Engineer: Which surface of the target, the flagellar assembly factor FliW from Verrucomicrobiota, does this nanobody cover?

Target: MNTCATIEAVEATDVSDLEPLPVQSENVIQFPLGILGFEKIKRFALLESPQELPFRWLQVIDQPNLAFLVLPATQFLPSYQPDVPADDVKFLGISQPEDALLFNIVTLRPGGVSTVNLKGPVVINRFTLKAKQVVLANAAEYSVQHPLTKTI

Starting nanobody: QVQLVESGGGSVQAGGSLRLSCAASGNTSDILFLGWFRQAPGKEREGVAALIPIFGRTYYADSVKGRFTVSLDNAKNTVYLQMNSLKPEDTALYYCAAQTADIGAVQFFADSFDYWGQGTQVTVSA

Structure prediction before any mutation:
């Protein structure tokens, strides 16, 4: 049976309040293969505002009008155990789990119940800033449209 | 299923201010993205300002940053555009627009919006 993630209501903010996540070098994250449906877009920033946590933005650097809303579903769904394929781990240069940041893309939906893609997370090497949207080795266990529950 | 009605347009001298309003009705809980667009004669429709209601995150065209402010009154389902320091090049027909389709990537382009108001004229004289 499906499990809903519970997310607190988020107060309004604007782009000027956003700060990049602490990474070891430049805040530019390279997606050599882009994101599904946006394969030609390679350069992103991961931005956050305290008021919007746990949500974060993958902001397209060269197109200020385009961004992806993301959240780290592993922190809110105890049953979510993403198994990143070995080829993707090698592609990203990840040696140990602490090297990786994992984020799930959120789809905003009418009626207030948004969903998160648990099959195809974004994985970022926090030191090299190389990233990829992967298809999990155990993707069959998960939904691309896992519902999020909004807490009052 | 969403209706949008703009108001507040008019004529003003350069340097003046106007406040546009857009009242939303119908299935307003379906609105994911609210925006203001404008179209000057002979030009393509362009984005001016927008916000995502759930976050209040705002976007502004470079030409209006620092002069225009978009805001939302959730209780009234009304989005506002406060326009200060108006210039003759701000003269246009201003449209309120809403996006109710699923948003996987947040995009502030006219093609992304599925409901539109009738528009309200803003004229700025030198």
């Amino acid at each position: 049976m499906n499990t809903c993630a519970t997310i607190e209501a988020v107060e309004a903010t604007d782009v000027s309040d956003l700060e990049p996540l602490p990474v070891q070098s430049e805040n530019v994250i390279q997606f050599p293969l882009g994101i599904l449906g946006f394969e030609k877009i390679k350069r992103f920033a991961l931005l956050e505002s305290p008021q919007e946590l746990p949500f974060r933005w993958l902001q397209v650097i060269d197109q200020p009008n385009l961004a992806f809303l993301v959240l780290p579903a592993t922190q809110f769904l105890p049953s979510y155990q993403p198994d990143v394929p070995a080829d993707d781990v090698k592609f990203l240069g990840i040696s140990q789990p602490e090297d990786a940041l994992l984020f799930n893309i959120v789809t905003l939906r009418p009626g207030g119940v948004s969903t998160v893609n648990l099959k195809g997370p974004v994985v970022i090497n926090r030191f090299t800033l190389k990233a990829k949207q992967v298809v999990l080795a155990n993707a069959a266990e998960y939904s691309v449209q896992h519902p999020l529950t909004k807490t009052i | 299923q969403v209706q949008l009605v703009e108001s507040g347009g008019g004529s003003v001298q350069a340097g003046g201010s106007l406040r546009l309003s857009c009242a939303a009705s119908g299935n307003t809980s379906d609105i994911l993205f609210l925006g203001w667009f404008r179209q000057a004669p002979g030009k393509e429709r362009e984005g001016v300002a927008a916000l995502i209601p759930i976050f209040g995150r705002t976007y502004y065209a470079d030409s209006v940053k620092g002069r225009f402010t978009v805001s939302l009154d959730n209780a009234k389902n009304t989005v506002y555009l406060q326009m200060n320091s108006l210039k003759p090049e701000d003269t246009a027909l201003y449209y309120c627009a809403a996006q109710t389709a699923d948003i996987g990537a947040v995009q502030f382009f006219a093609d992304s919006f599925d409901y539109w108001g009738q528009g309200t004229q803003v004229t700025v004289s030198a």

Analyst: It covers a largely hydrophobic patch of strands and adjoining loops. CDR2 lies against target F55, W57 and L69, and CDR1 against target L108 to P110. CDR3 makes backbone hydrogen bonds with target N65, A67 and L108. Numbering is sequential along each chain. Nothing here is measured: all structures and effects on binding are model predictions.

Engineer: Should the binder's S29V, I103N variant be considered a downgrade from the parent, meaning the best design so far?

Analyst: Yes, a large predicted downgrade. In the parent, S29 in CDR1 only grazes target G111, while I103 in CDR3 forms a backbone hydrogen bond with target L108. The variant has no reliable pose. Asparagine could make the same bond but may suit the nonpolar surroundings less, though either substitution could be responsible.

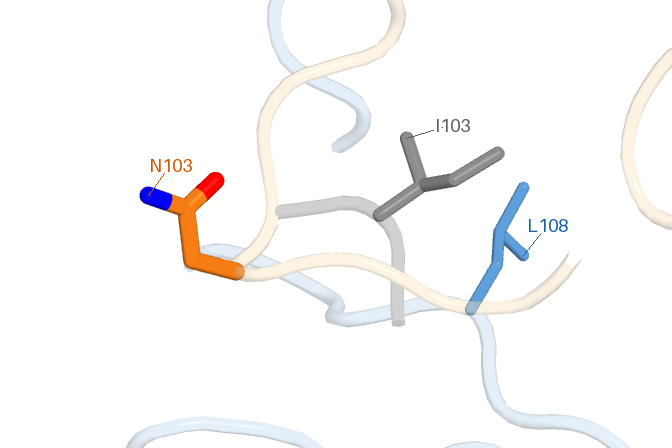
Binder I103N beside target L108, with the variant laid onto the parent's pose, the old side chain gray, the new one orange and the target blue. The close-ups each come from a single predicted structure, whose polar contacts are dashed; the text counts only contacts that most of the models share.

Engineer: What happens to binding in the F109Y variant?

Analyst: It is predicted to go up. Binder F109 in CDR3 rests against target N65. Tyrosine keeps that contact and adds a hydrogen bond to target Q63, as its extra hydroxyl allows. The pose shifts, and binder I103 now packs against target L108. Both additions plausibly help, and this variant becomes the parent.

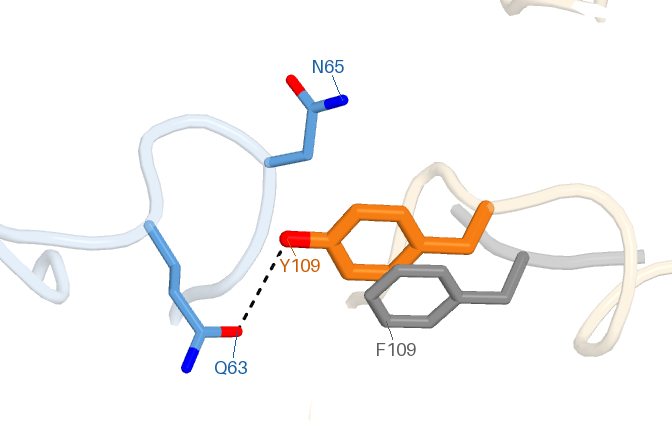
Binder F109Y with target Q63 and N65.

Engineer: Is S29D with V106R likely to harm binding?

Analyst: Yes, the predicted harm is severe. Binder S29 is peripheral, but V106 in CDR3 sits against target W57 and bonds to the backbone of target A67. Putting a long, charged arginine in that hydrophobic spot is a plausible cause, although the variant cannot be placed with confidence and S29D may contribute.

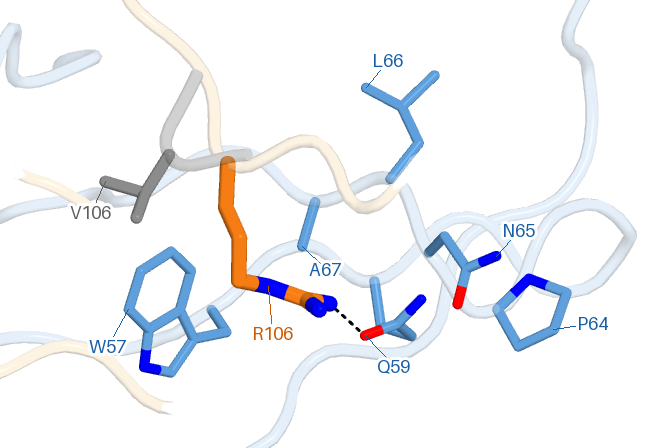
Binder V106R with target W57, Q59 and P64 to A67.

Engineer: Is the I54F, T58Y variant a step down from the parent?

Analyst: Yes, a long step down in the predictions. Neither CDR2 residue has a steady target contact in the parent, yet two added aromatic rings leave the binder without a dependable pose. The contacts do not explain this.

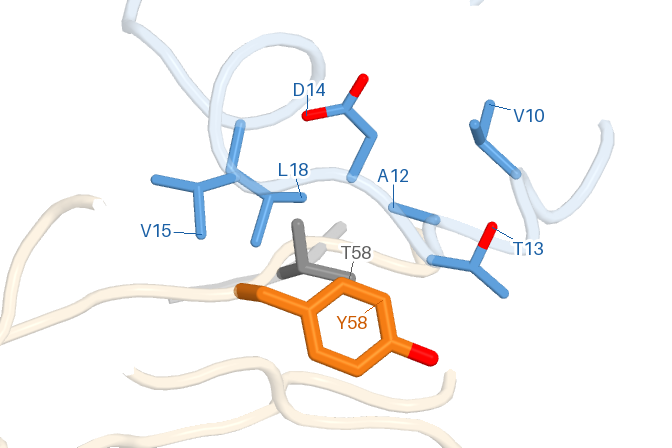
Binder T58Y with target V10, A12 to V15 and L18.

Engineer: What happens to binding with I103L and F108Q?

Analyst: It is expected to fall sharply. In the parent's CDR3, I103 meets target L108 and F108 meets target N65, each through packing and backbone hydrogen bonding. Leucine changes the branching and glutamine removes a ring, so either might unsettle the loop. No trustworthy pose emerges to show how.

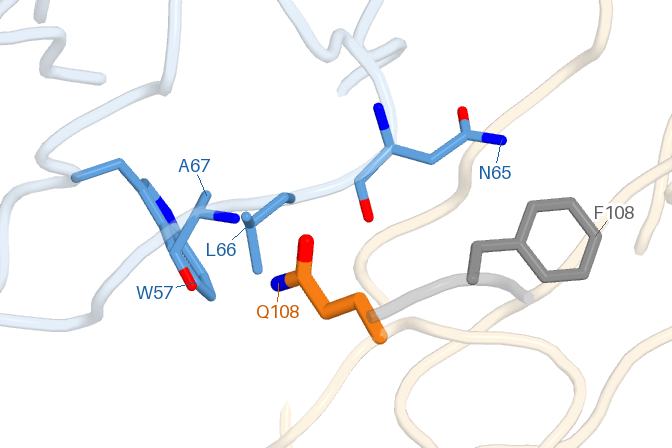
Binder F108Q, laid onto the parent's pose, with target W57 and N65 to A67.

Engineer: Are I52V and V106I likely to be harmful together?

Analyst: Yes, they are predicted to be very harmful, and the binder's placement becomes uncertain. Binder I52 in CDR2 and V106 both lean on target W57. One loses a carbon and the other gains one, which suggests that shape matters around this tryptophan even when hydrophobicity is kept.

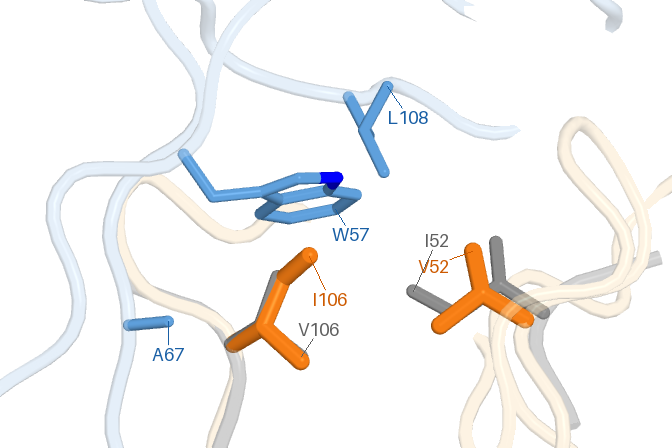
Binder V106I and I52V with target W57, A67 and L108.

Engineer: Should T28I with F108W count as a downgrade?

Analyst: Yes, a predicted downgrade. Binder position 28 in CDR1 has no lasting contact before or after. Tryptophan at 108 keeps the packing and backbone bonds with target N65, but the pose shifts and binder I103 stops packing against target L108. The larger ring may cost some fit elsewhere in the loop, though its effect is not isolated.

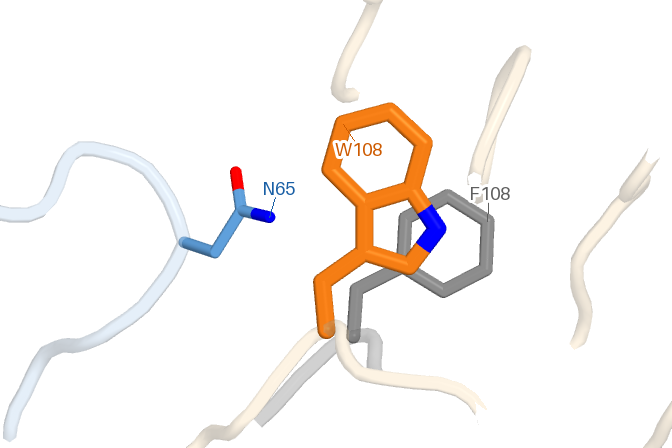
Binder F108W with target N65.

Engineer: How does binding respond to R57I and A105G?

Analyst: It is predicted to go down. Binder R57 in CDR2 lies against target W57, and isoleucine extends that contact to target E52, F55 and L69. In CDR3, however, A105 fits against target F38 and F68, whereas glycine only brushes target L66 to F68.

As the pose shifts, binder I52 gains target L108, binder F55 trades target L69 for S114 and L148, and binder D102 loses its packing against target T107 and R109. Losing alanine's methyl group and loosening CDR3 may outweigh the new contacts.

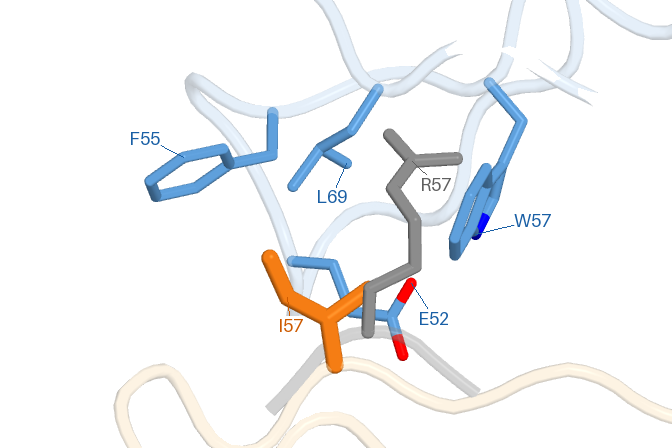
Binder R57I with target E52, F55, W57 and L69, the parent laid onto the new pose.

Engineer: Is G56N with V106F likely to hurt binding?

Analyst: No, it is predicted to help. Binder position 56 in CDR2 makes no steady contact either way. Phenylalanine at 106 keeps valine's contact with target W57 and its backbone bond to target A67, and also reaches target L69 and L108. In the shifted pose, binder K65 meets target E19, while binder I103 loses its packing against target L108. The ring probably fills the hydrophobic patch better, but G56N may share the credit. Both pass into the new parent.

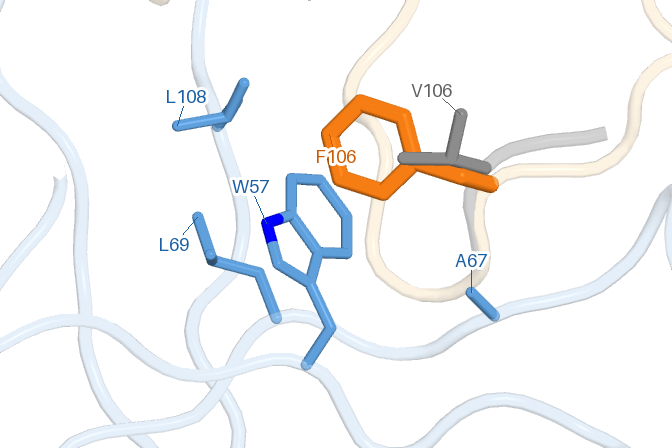
Binder V106F with target W57, A67, L69 and L108.

Engineer: Would L32G with F106I be a downgrade from that parent?

Analyst: Yes, a major one by prediction, with no convincing pose. Binder L32 in CDR1 covers target L108, R109 and P110, and glycine has no side chain to do so. Isoleucine replaces the ring spanning target W57, L69 and L108. Both substitutions plausibly strip away hydrophobic packing.

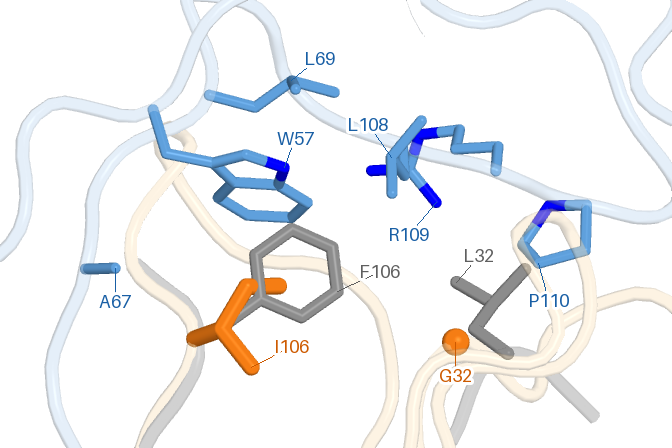
Binder F106I and L32G with target W57, A67, L69 and L108 to P110.

Engineer: What happens to binding in the L51F, F55K variant?

Analyst: Predicted binding drops steeply, and the pose is unresolved. In the parent's CDR2, L51 has no steady target contact, but F55 nestles among target E52, F55, W57, L69 and I152. Lysine probably suits that mostly nonpolar cluster poorly, despite the glutamate. Extra bulk at binder position 51 could also disturb the loop.

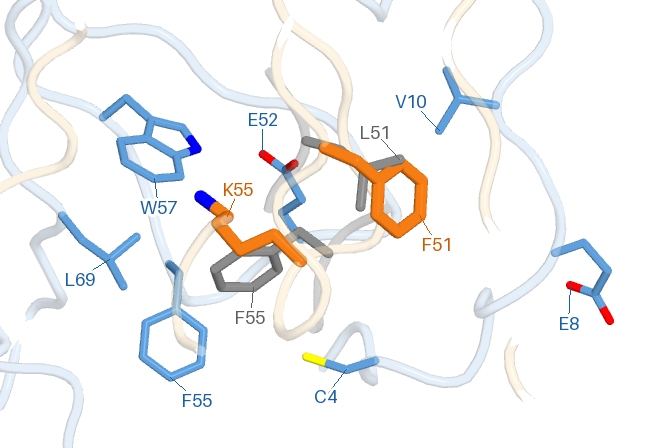
Binder F55K and L51F, laid onto the parent's pose, with target residues including E52, F55, W57 and L69.

Engineer: Is Q107L alone likely to be harmful?

Analyst: Yes, it is predicted to be highly damaging. Binder Q107 in CDR3 lies against target F38 and L66. Leucine looks a natural partner for them, yet the variant has no reliable pose. The contacts do not explain why; glutamine's unbranched reach or polar tip may matter to the loop.

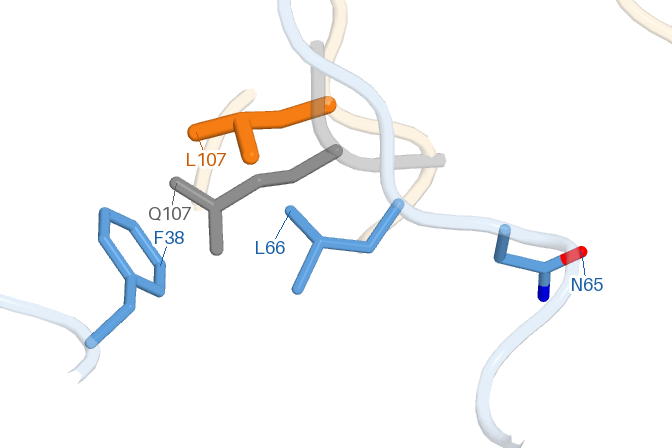
Binder Q107L, laid onto the parent's pose, with target F38, N65 and L66.

Engineer: Should A101G with Y109R be considered a downgrade?

Analyst: No, a predicted upgrade, and it becomes the parent. In CDR3, A101 has no steady contact, and glycine just grazes target P110. Arginine gives up tyrosine's hydrogen bond to target Q63 and only skims target N65. The pose shifts, and binder K65 leaves target E19. These contacts do not account for the gain. Glycine might let the loop settle differently, or arginine might suit an exposed edge.

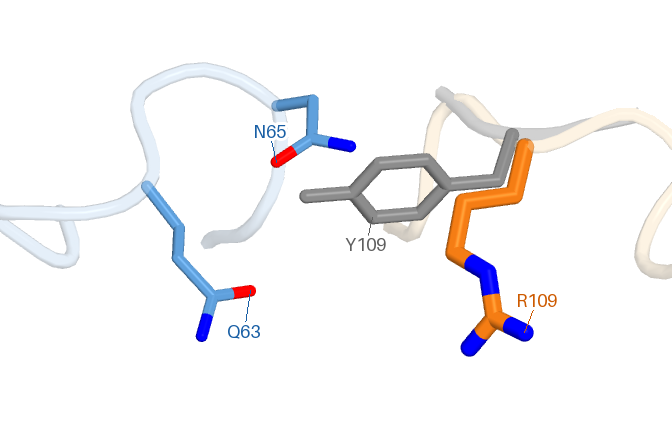
Binder Y109R with target Q63 and N65.

Engineer: Where does binding go with F106L and F108Y?

Analyst: Far down, according to the prediction. In this parent, F106 contacts target W57 and L108, F108 contacts target N65, and both make backbone bonds. The variant cannot be placed reliably. Leucine may cover the patch less well than a flat ring, and tyrosine's hydroxyl may be unwelcome, but the effects are not separated.

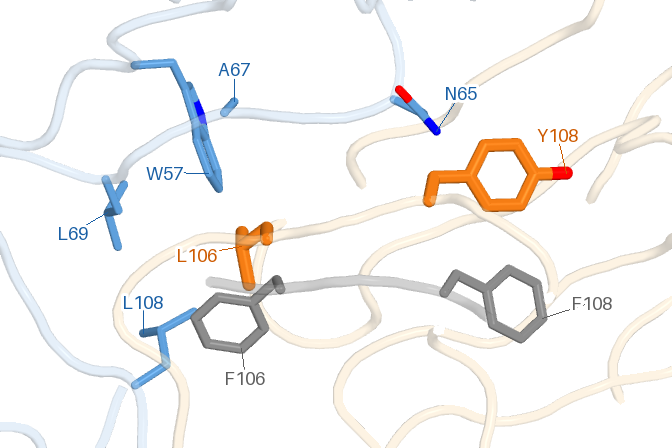
Binder F106L and F108Y with target W57, N65, A67, L69 and L108.

Engineer: Is F108Y likely to be harmful when paired with R109F?

Analyst: Yes, the expected loss is large. Binder Y108 keeps its packing and backbone pairing with target N65 and adds another hydrogen bond there. Binder F109 packs against that asparagine too, and the shifted pose brings binder F106 onto target L69. These added contacts leave the loss unexplained. Both variants containing F108Y fare badly, which casts suspicion on it without isolating it.

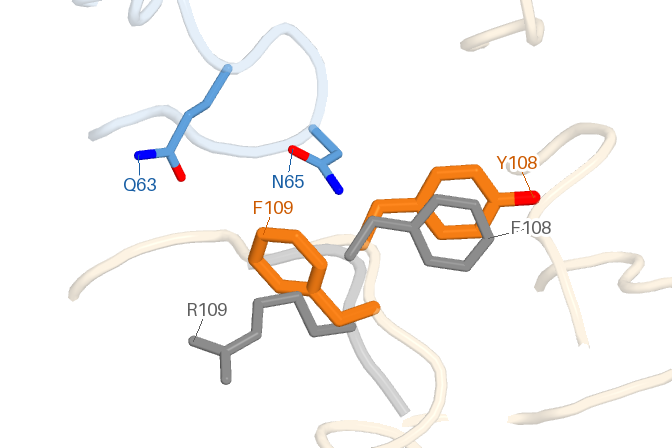
Binder F108Y and R109F with target Q63 and N65.

Engineer: Is Q99E with Q107L a downgrade from the parent?

Analyst: Yes, a steep predicted downgrade, with no dependable pose. Binder Q99 in CDR3 has no steady target contact, while Q107 still lies against target F38 and L66. Q107L alone is very damaging in the previous parent, so it probably suffices here, and the added negative charge brings no rescue.

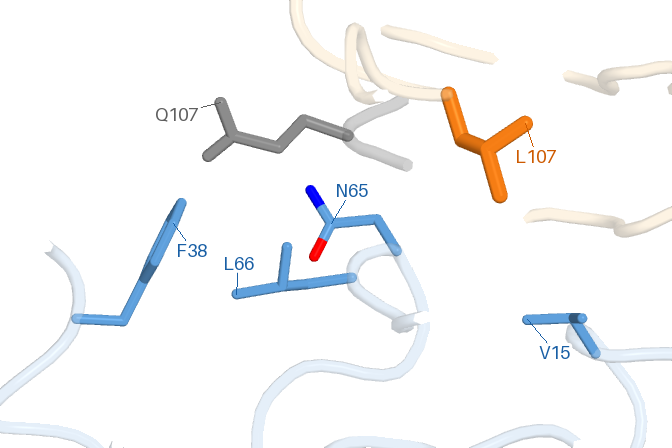
Binder Q107L with target V15, F38, N65 and L66, the variant laid onto the parent's pose.

Engineer: Which design is best overall?

Analyst: The one carrying G56N, A101G, V106F and F109R, the last by way of tyrosine. It is predicted to bind far better than the start, and its interface is modelled with confidence.

Final nanobody: QVQLVESGGGSVQAGGSLRLSCAASGNTSDILFLGWFRQAPGKEREGVAALIPIFNRTYYADSVKGRFTVSLDNAKNTVYLQMNSLKPEDTALYYCAAQTGDIGAFQFRADSFDYWGQGTQVTVSA

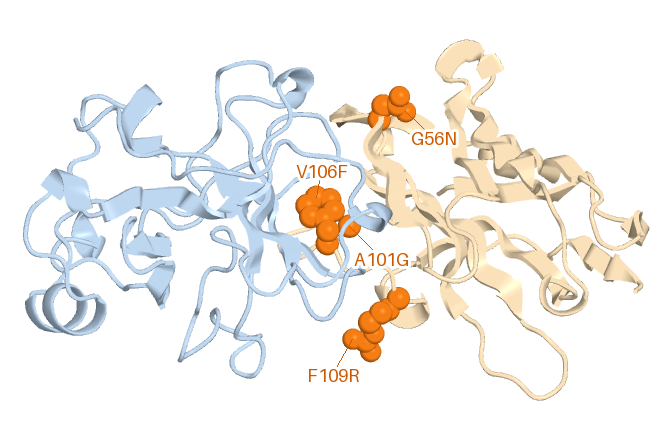
The final complex, with the target pale blue, the binder pale orange and the side chains that differ from the start as orange spheres.

Engineer: So what does this target want from a binder?

Analyst: The predictions favor well-fitted hydrophobic cover over target W57, L69 and L108, supplied by binder F55 and F106 together with I52 and L32. They favor a CDR3 whose backbone bonds to target L108, A67 and N65 through binder I103, F106 and F108, with small A105 against target F38 and F68 and glutamine kept at 107. The best design also has salt bridges from binder R57 to target E52 and from binder D102 to target R109. Binder position 109 appears to prefer a polar group: tyrosine improves on phenylalanine, and arginine does better still in company with A101G.

The clearest substitution to avoid is Q107L. On paired evidence only, the predictions also disfavor arginine, isoleucine or leucine at binder position 106, glutamine, tryptophan or tyrosine at 108, asparagine or leucine at 103, lysine at 55, and glycine at 32 or 105.